The target is a SLAP domain-containing protein from Bacillaceae.

Target sequence: MQQLRFEDAWERTLADEDRAEIIRLFSEYTGSGERFIPVRIAVNHQGDLLVTVIVQNTSTGFSEFKNKQLVYEEAEELVAKHIFSIDQLHLPPETSMPWTLIFPPRTIQKNPQLNGLLRELKG

Starting nanobody, numbered sequentially along the chain: DVQLQESGGGLVQAGGSLRLSCAASGSISSFDYLGWWRQAPGKEREFVARISNDGDTRLADSVKGRFTISIDSAENTLALQMNRLKPEDTAVYYCFAVNNVAYWGQGTQVTVSS

Here is the predicted structure of the unmutated complex.
């Protein structure tokens, strides 16, 4: 059955409000089979687009997060696209973990309105 | 280590009612959310309902107005009252409880015949 796991640094630094939101979203959406459960989207002062999601491995095998091409879209239009390799997202079977995907300014093609969705491009 | 055990499943005709219960080996007040998920054969698990330790509830749109989730603090149990059951409600129903860690029951079968 699907489990929730926090990466160690997240466990120590996560604000109470964000932790509560992540636990609520897991309780409501974990079994949907979605790869990414949306949590929050922001832009920092350096212009990075920060897309926080719960990443899910809903399979019975280990998953790797290597060379994954992700897009952030608003109203079905591309806003940002980037390739990610994240060792911390090597997830055991049936495991969900929150993570922030960072799109550097150079990968952002439109001014974000912070209401979009993350998805993986199929190879 | 918390153990969750469901009960109250069974066979019922469409339009009927069932009440599921989930007993916890630890205090249910220690969890942020308790709830129910279900899974029909060959389908992904589907959210049914959850309740917070403060009593705030959320139900899936497919069950709103028919199902009610509640906590009995005296019995240390979670309940799901299921009314006006439909064949589409046929599934194994799993109790779950979550804080930083998730716990799941073993499931109870609900079968709704037409």
């Amino acid at each position: 059955m699907q489990q929730l796991r926090f990466e160690d640094a997240w466990e120590r630094t996560l604000a109470d409000e964000d932790r509560a939101e992540i636990i609520r979203l897991f309780s409501e959406y974990t079994g949907s089979g979605e790869r990414f459960i949306p949590v929050r989207i922001a832009v920092n002062h350096q212009g990075d687009l920060l897309v926080t999601v719960i990443v899910q491995n809903t399979s019975t095998g280990f998953s790797e997060f290597k060379n994954k091409q992700l897009v952030y879209e608003e109203a079905e239009e591309l806003v940002a696209k980037h390739i990610f390799s994240i060792d911390q997202l090597h997830l055991p079977p049936e495991t969900s973990m929150p993570w922030t995907l960072i799109f550097p300014p150079r990968t952002i093609q439109k001014n974000p309105q912070l209401n979009g969705l993350l998805r993986e491009l199929k190879g | 280590d918390v153990q969750l055990q469901e009960s109250g499943g069974g066979l019922v005709q469409a339009g009927g009612s069932l009440r599921l219960s989930c007993a916890a080996s630890g205090s249910i007040s220690s969890f942020d959310y308790l709830g129910w998920w279900r899974q029909a054969p060959g389908k992904e698990r589907e959210f049914v309902a959850r309740i917070s330790n403060d009593g705030d509830t959320r139900l899936a749109d497919s069950v709103k107005g028919r199902f009610t989730i509640s906590i009995d603090s005296a019995e240390n149990t979670l309940a799901l009252q299921m009314n006006r059951l439909k064949p589409e409600d046929t599934a194994v129903y799993y109790c779950f409880a979550v804080n930083n860690v998730a716990y799941w029951g073993q499931g109870t079968q609900v079968t709704v015949s037409s």

All structures and outcomes here are computed by a structural model and have not been checked by experiment.

## Round 1: Asp32 to Phe

The binder's Asp32, in CDR1, rests against the target's Ile23. Before Asp32 to Phe goes on the order sheet, is it predicted to hurt binding?

Result: Yes, predicted binding suffers badly, and the model cannot place the binder with confidence. An aromatic ring sounds like a good partner for isoleucine, but this spot may need a small or charged side chain. The starting design remains the current lead.

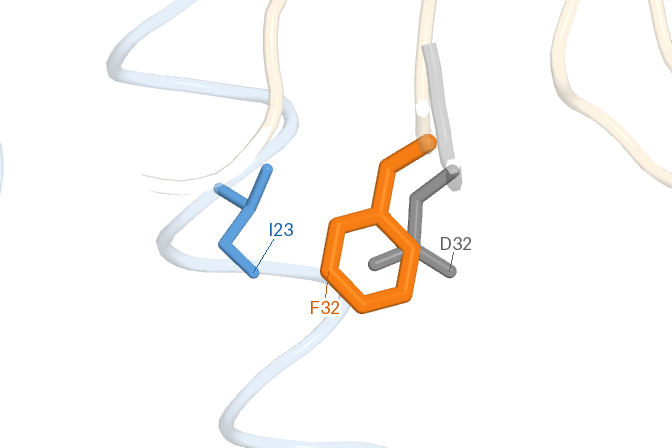
Asp32 to Phe beside Ile23, with the old side chain in gray, the new one in orange and target residues in blue. Here and below, any dashes link polar atoms that lie close in one sampled model; a bond that most other predictions lack is treated as absent in the text.

## Round 2: Asn100 to Tyr

In the binder's CDR3, Asn100 hydrogen bonds to the target's Arg19. Does the binder attach better after Asn100 to Tyr?

Result: No, it is predicted to attach less well. Tyrosine lies against the target's Phe6 but gives up the bond to Arg19, and the ring contact apparently does not repay that loss.

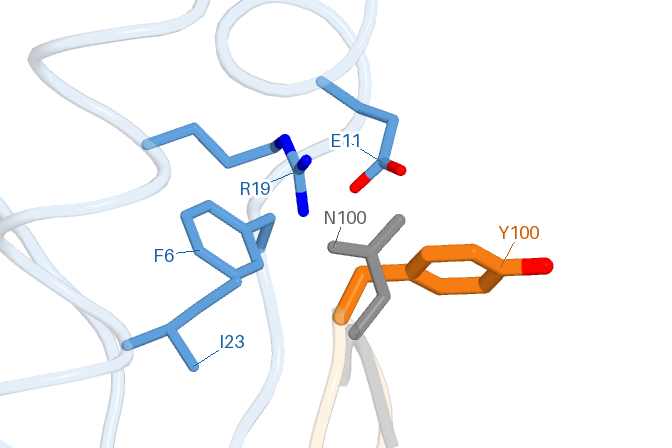
Asn100 to Tyr, with the target's Phe6, Glu11, Arg19 and Ile23.

## Round 3: Arg50 to Lys

The binder's Arg50, in CDR2, leans on the target's Glu28 and forms a salt bridge with it, while sitting near the target's equally positive Arg24. What would you expect from Arg50 to Lys?

Result: Expect much weaker binding, with no reliable pose. Lysine keeps the charge, so the site probably depends on arginine's reach or its flat, hydrogen-bonding tip.

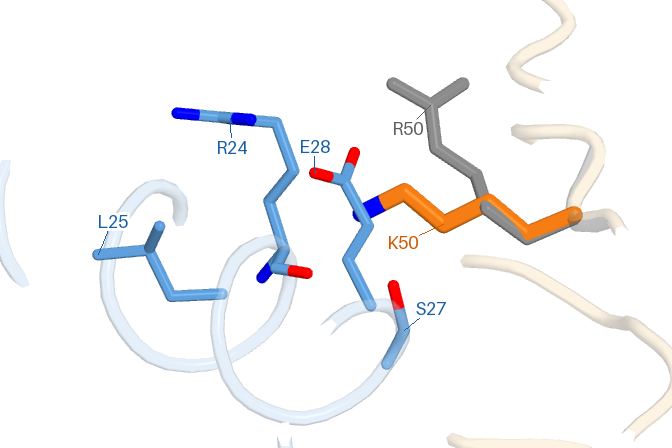
Arg50 to Lys, overlaid on the lead's pose, with the target's Arg24, Leu25, Ser27 and Glu28.

## Round 4: Arg58 to His

Arg58, also in the binder's CDR2, touches the target's Glu28 and makes its own salt bridge to it. Is Arg58 to His predicted to strengthen or weaken binding?

Result: It is predicted to weaken it greatly, leaving the binder's placement uncertain. Histidine is shorter and mostly uncharged at neutral pH, which likely makes it a poor partner for the glutamate.

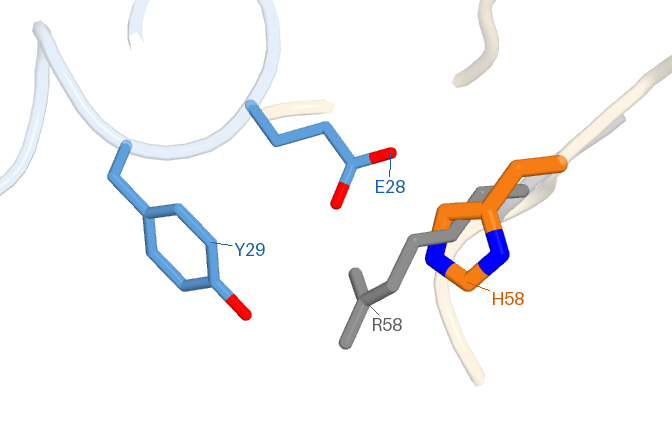
Arg58 to His, with the target's Glu28 and Tyr29.

## Round 5: Tyr33 to Asn

The binder's Tyr33, in CDR1, lies across Ile23, Arg24 and Ser27 on a target helix. Should Tyr33 to Asn be avoided?

Result: No, it gives predicted binding a large boost, and this variant becomes the current lead. Asparagine still touches Ile23 and Ser27 but leaves Arg24, which now meets the binder's Arg50. The ring may have been crowding the helix, so that a smaller side chain lets the surfaces settle together.

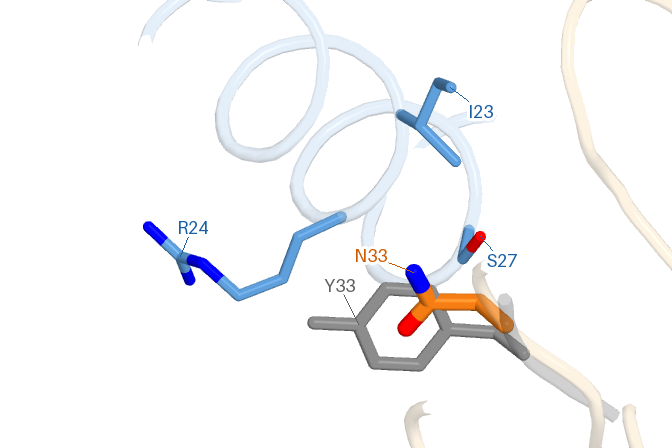
Tyr33 to Asn, with the target's Ile23, Arg24 and Ser27.

## Round 6: Asn33 to Trp

In the current lead, Asn33 sits against the target's Ile23 and Ser27. Would Asn33 to Trp hurt binding?

Result: Yes, predicted binding falls sharply, and no convincing complex emerges. Tryptophan is even bulkier than the original tyrosine, which fits the idea that space here is tight.

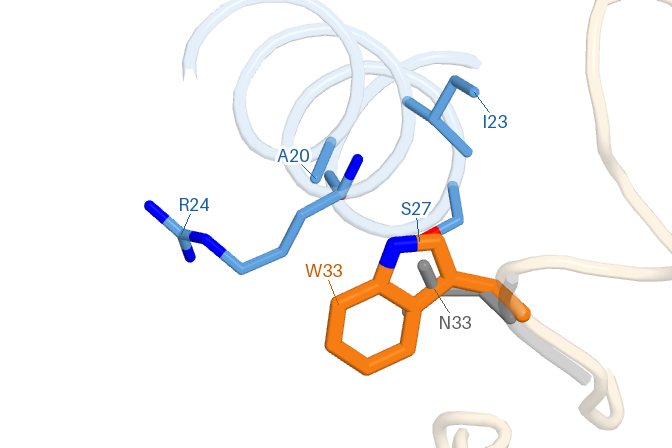
Asn33 to Trp, with the target's Ala20, Ile23, Arg24 and Ser27.

## Round 7: Asn33 to His

The same Asn33, touching the target's Ile23 and Ser27, is now swapped for a smaller ring. Does the binder attach better after Asn33 to His?

Result: No, it is predicted to attach far less well. Histidine reaches the target's Ile23, Arg24 and Ser27, just as tyrosine did. Meanwhile the binder's Asp32 loses Ile23, and its Arg50 parts from Arg24. Even a modest ring seems to push its neighbours out of place.

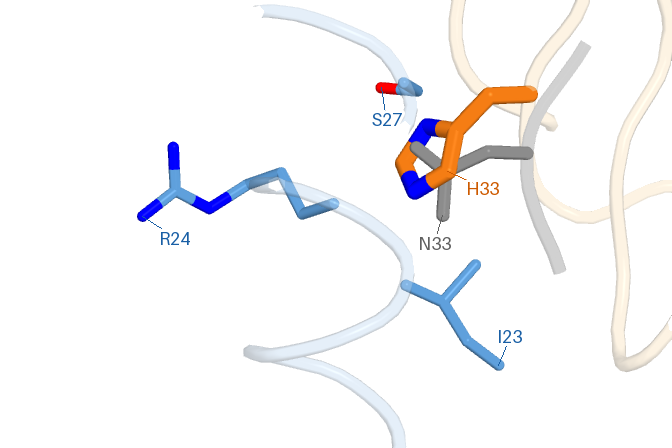
Asn33 to His, with the target's Ile23, Arg24 and Ser27.

## Round 8: Val98 to Met

Val98, in the binder's CDR3, nestles against the target's hydrophobic Ile23 and Phe26. What would you expect from Val98 to Met?

Result: Expect a steep loss of binding, as the model finds no dependable fit. Methionine is also hydrophobic, but its long, flexible chain may not suit a space that compact valine fills.

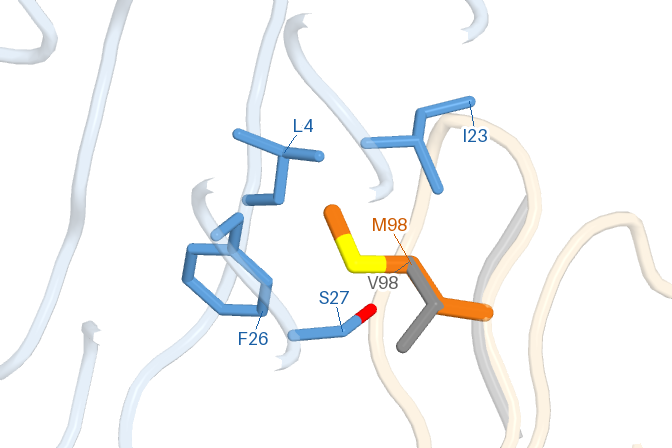
Val98 to Met, overlaid on the lead's pose, with the target's Leu4, Ile23, Phe26 and Ser27.

## Round 9: Ala102 to Glu

The binder's Ala102, further along CDR3, contacts the target's Phe26. Is Ala102 to Glu predicted to strengthen or weaken binding?

Result: It is predicted to weaken it severely, with no trustworthy pose. Glutamate brings bulk and charge to a spot where a methyl group met an aromatic ring, and either could be the problem.

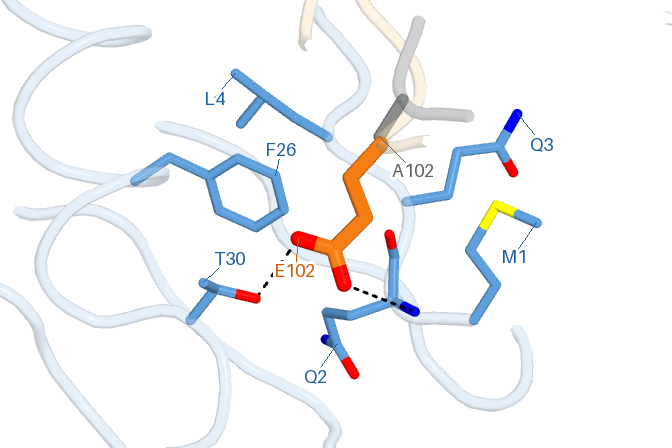
Ala102 to Glu, with the target's Met1, Gln2, Gln3, Leu4, Phe26 and Thr30.

## Round 10: Asp32 to Ile

Back in CDR1, the binder's Asp32 still rests on the target's Ile23. Should Asp32 to Ile be avoided?

Result: Yes, predicted binding drops heavily, and the model cannot settle on an arrangement. With both phenylalanine and isoleucine faring poorly, aspartate's charge or polarity probably matters more than extra hydrophobic contact.

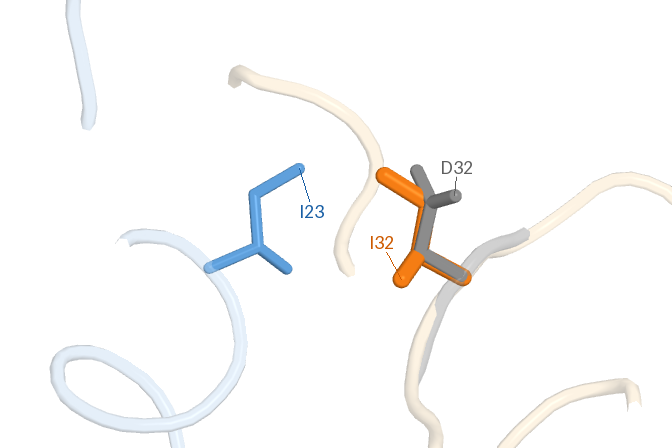
Asp32 to Ile, overlaid on the lead's pose, beside the target's Ile23.

## Round 11: Asn100 to Gln

In the current lead, Asn100 touches the target's Phe6 and hydrogen bonds to both Glu11 and Arg19. Before ordering Asn100 to Gln, should we expect it to hurt binding?

Result: Yes, predicted binding suffers. Glutamine only grazes the target's Leu4, Phe6, Glu11 and Arg19, and the hydrogen bonds disappear. It carries the same amide, but an extra carbon likely puts that group out of position.

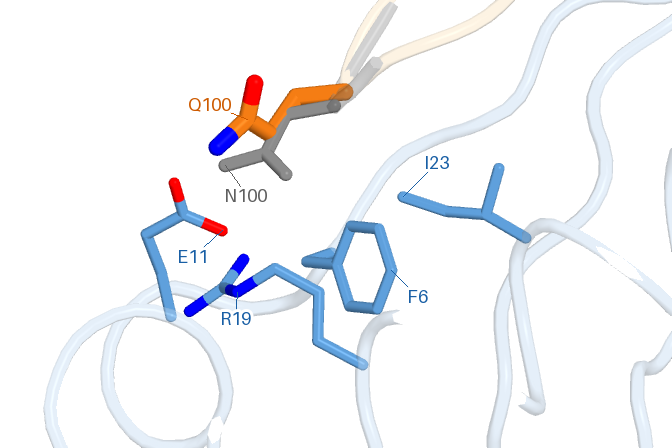
Asn100 to Gln, with the target's Phe6, Glu11, Arg19 and Ile23.

## Round 12: Arg58 to Gln

Besides touching the target's Glu28 and forming a salt bridge with it, the lead's Arg58 hydrogen bonds to the target's Tyr29. Does the binder attach better after Arg58 to Gln?

Result: No, it is predicted to attach much less well, and its position becomes unclear. Glutamine can donate hydrogen bonds but, like histidine, seems unable to stand in for a long, positive side chain.

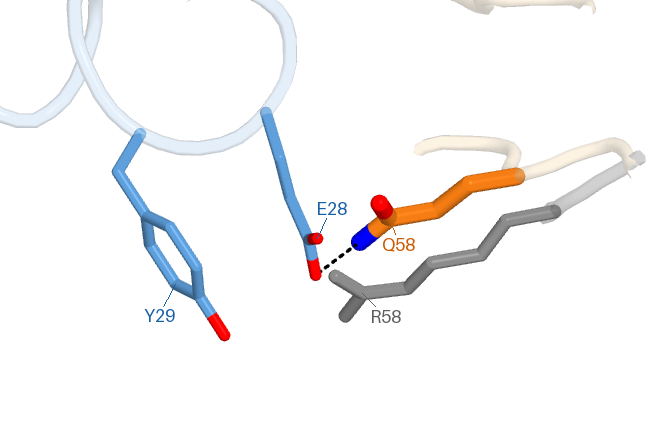
Arg58 to Gln, with the target's Glu28 and Tyr29.

## Round 13: Arg58 to Asn

This mutation puts a shorter amide where the binder's Arg58 meets the target's Glu28 and Tyr29. What would you expect from Arg58 to Asn?

Result: Expect far weaker binding. Asparagine touches Glu28 and hydrogen bonds to it, but the salt bridge and the bond to Tyr29 are gone. A neutral hydrogen bond appears to be a poor substitute for charge.

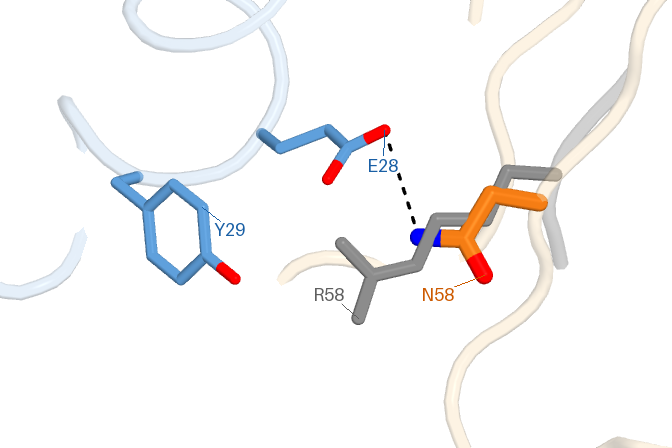
Arg58 to Asn, with the target's Glu28 and Tyr29.

## Round 14: Arg58 to Lys

Here the binder's Arg58, partner of the target's Glu28 and Tyr29, gives way to another positive residue. Is Arg58 to Lys predicted to strengthen or weaken binding?

Result: Neither; predicted binding stays about the same, and the lead keeps arginine. Lysine lies against Glu28 without a salt bridge or a bond to Tyr29, so those particular bonds seem dispensable. A long, positive side chain near the glutamate may be enough here, although the same swap was costly at the binder's Arg50.

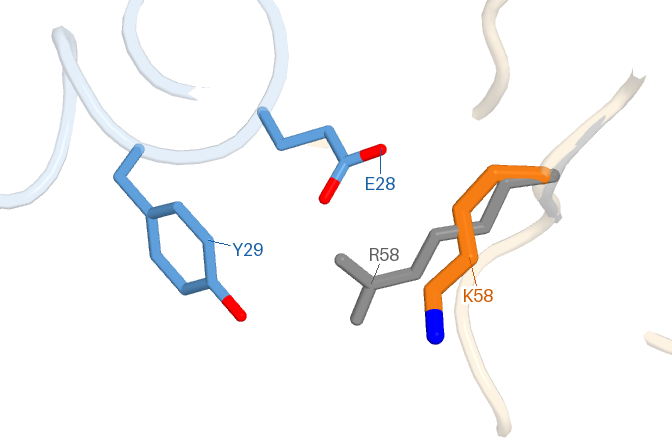
Arg58 to Lys, with the target's Glu28 and Tyr29.

## Round 15: Val101 to Phe

The binder's Val101, in CDR3, only brushes Gln3 and Leu4 on a target strand. Should Val101 to Phe be avoided?

Result: No, it improves predicted binding and joins Asn33 in the current lead. Phenylalanine makes only light contact with the target's Leu4 and Arg5, which hardly explains the gain. Elsewhere, the binder's Asn33 gains a hydrogen bond to the target's Ser27, and the close approach of like charges between the binder's Arg50 and the target's Arg24 disappears. The benefit may come from a small shift in how the binder sits.

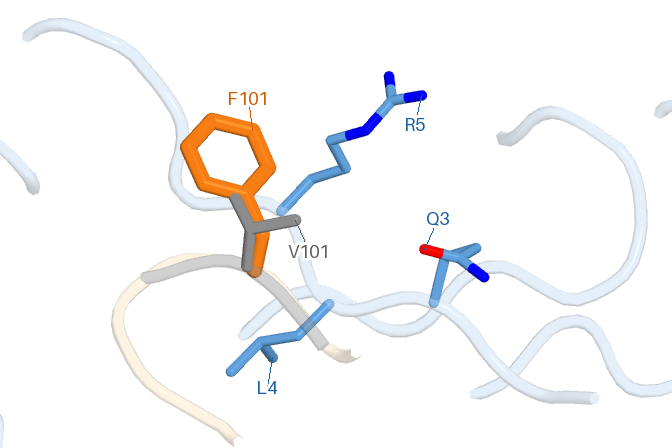
Val101 to Phe, with the target's Gln3, Leu4 and Arg5.

## Round 16: Asn99 to Phe

Nearby in CDR3, the binder's Asn99 skims the target's Leu4, Arg19 and Ile23. Is Asn99 to Phe likely to hurt binding?

Result: Yes, predicted binding suffers greatly, and the model gives no firm placement. Such light contacts do not account for the loss. Asparagine may help shape the loop, or the ring may simply lack room.

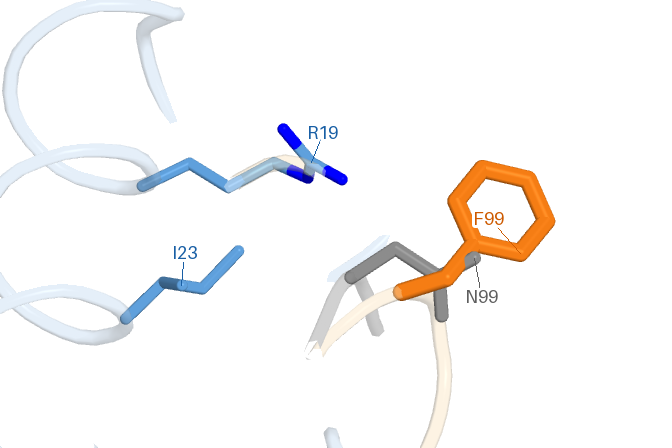
Asn99 to Phe, overlaid on the lead's pose, with the target's Arg19 and Ile23.

## Round 17: Val98 to Pro

The binder's Val98 remains tucked against the target's Ile23 and Phe26. Does the binder attach better after Val98 to Pro?

Result: No, it is predicted to attach far less well, with no credible pose. Proline is close to valine in size, but it constrains the backbone and removes an amide hydrogen, which could distort CDR3.

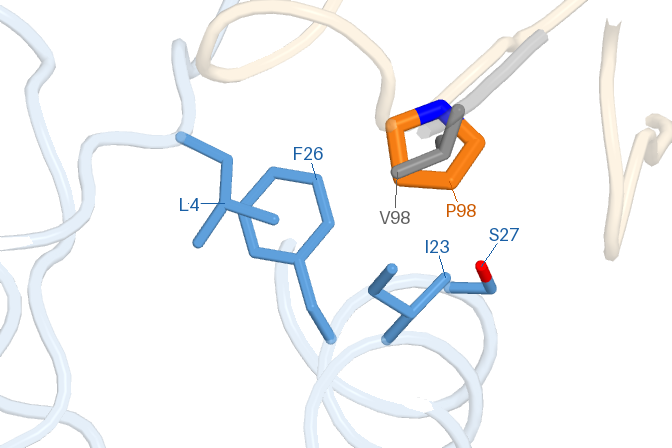
Val98 to Pro, overlaid on the lead's pose, with the target's Leu4, Ile23, Phe26 and Ser27.

## Round 18: Val98 to Leu

This mutation adds one carbon to the binder's Val98, beside the target's Ile23 and Phe26, and moves its branch point outward. What would you expect from Val98 to Leu?

Result: Expect much weaker binding, again without a reliable complex. Taken with methionine and proline, this suggests that the site needs valine's short, branched shape as well as its hydrophobicity.

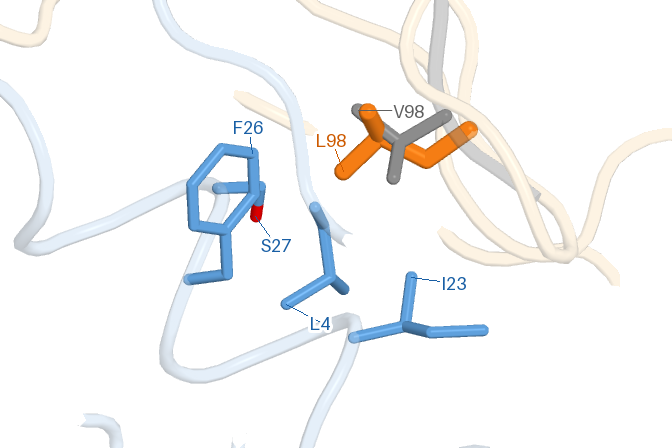
Val98 to Leu, with the target's Leu4, Ile23, Phe26 and Ser27.

## What this target wants

The best design carries Tyr33 to Asn and Val101 to Phe. It is predicted to bind far better than the starting nanobody, with a confidently modelled interface.

Final sequence: DVQLQESGGGLVQAGGSLRLSCAASGSISSFDNLGWWRQAPGKEREFVARISNDGDTRLADSVKGRFTISIDSAENTLALQMNRLKPEDTAVYYCFAVNNFAYWGQGTQVTVSS

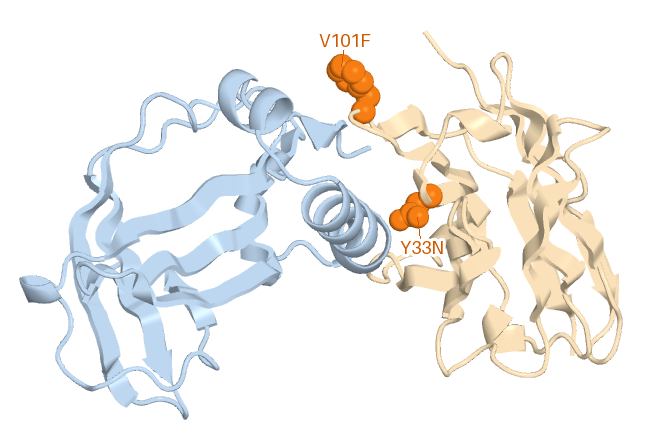
The final complex, with the target in pale blue, the binder in pale orange and the changed side chains as orange spheres.

The predictions favor compact side chains against the target's helix around Ile23, Phe26 and Ser27: the binder's Asn33, Val98 and Ala102. They also favor keeping the binder's Asp32, which forms a salt bridge with the target's Arg19 in the final model, and its Asn100, whose short amide links the target's Glu11 and Arg19.

Opposite the target's Glu28, the model prefers positive charge, with arginine at binder position 50 and arginine or lysine at 58. An aromatic ring helps at binder position 101, at the edge of the interface. The binder's framework residues Trp37, Arg45, Phe47, Tyr94 and Trp104, along with Phe96 in CDR3, cover the target's N-terminus and its stretch from Ser27 to Gly31, though none was mutated to test its importance.

On the binder, the predictions argue against hydrophobic replacements at 32, rings at 33, 99 or 100, neutral residues at 58 and glutamate at 102. Even conservative swaps at 50, 98 and 100 are disfavored, so this target appears to care about exact shape as much as general chemistry.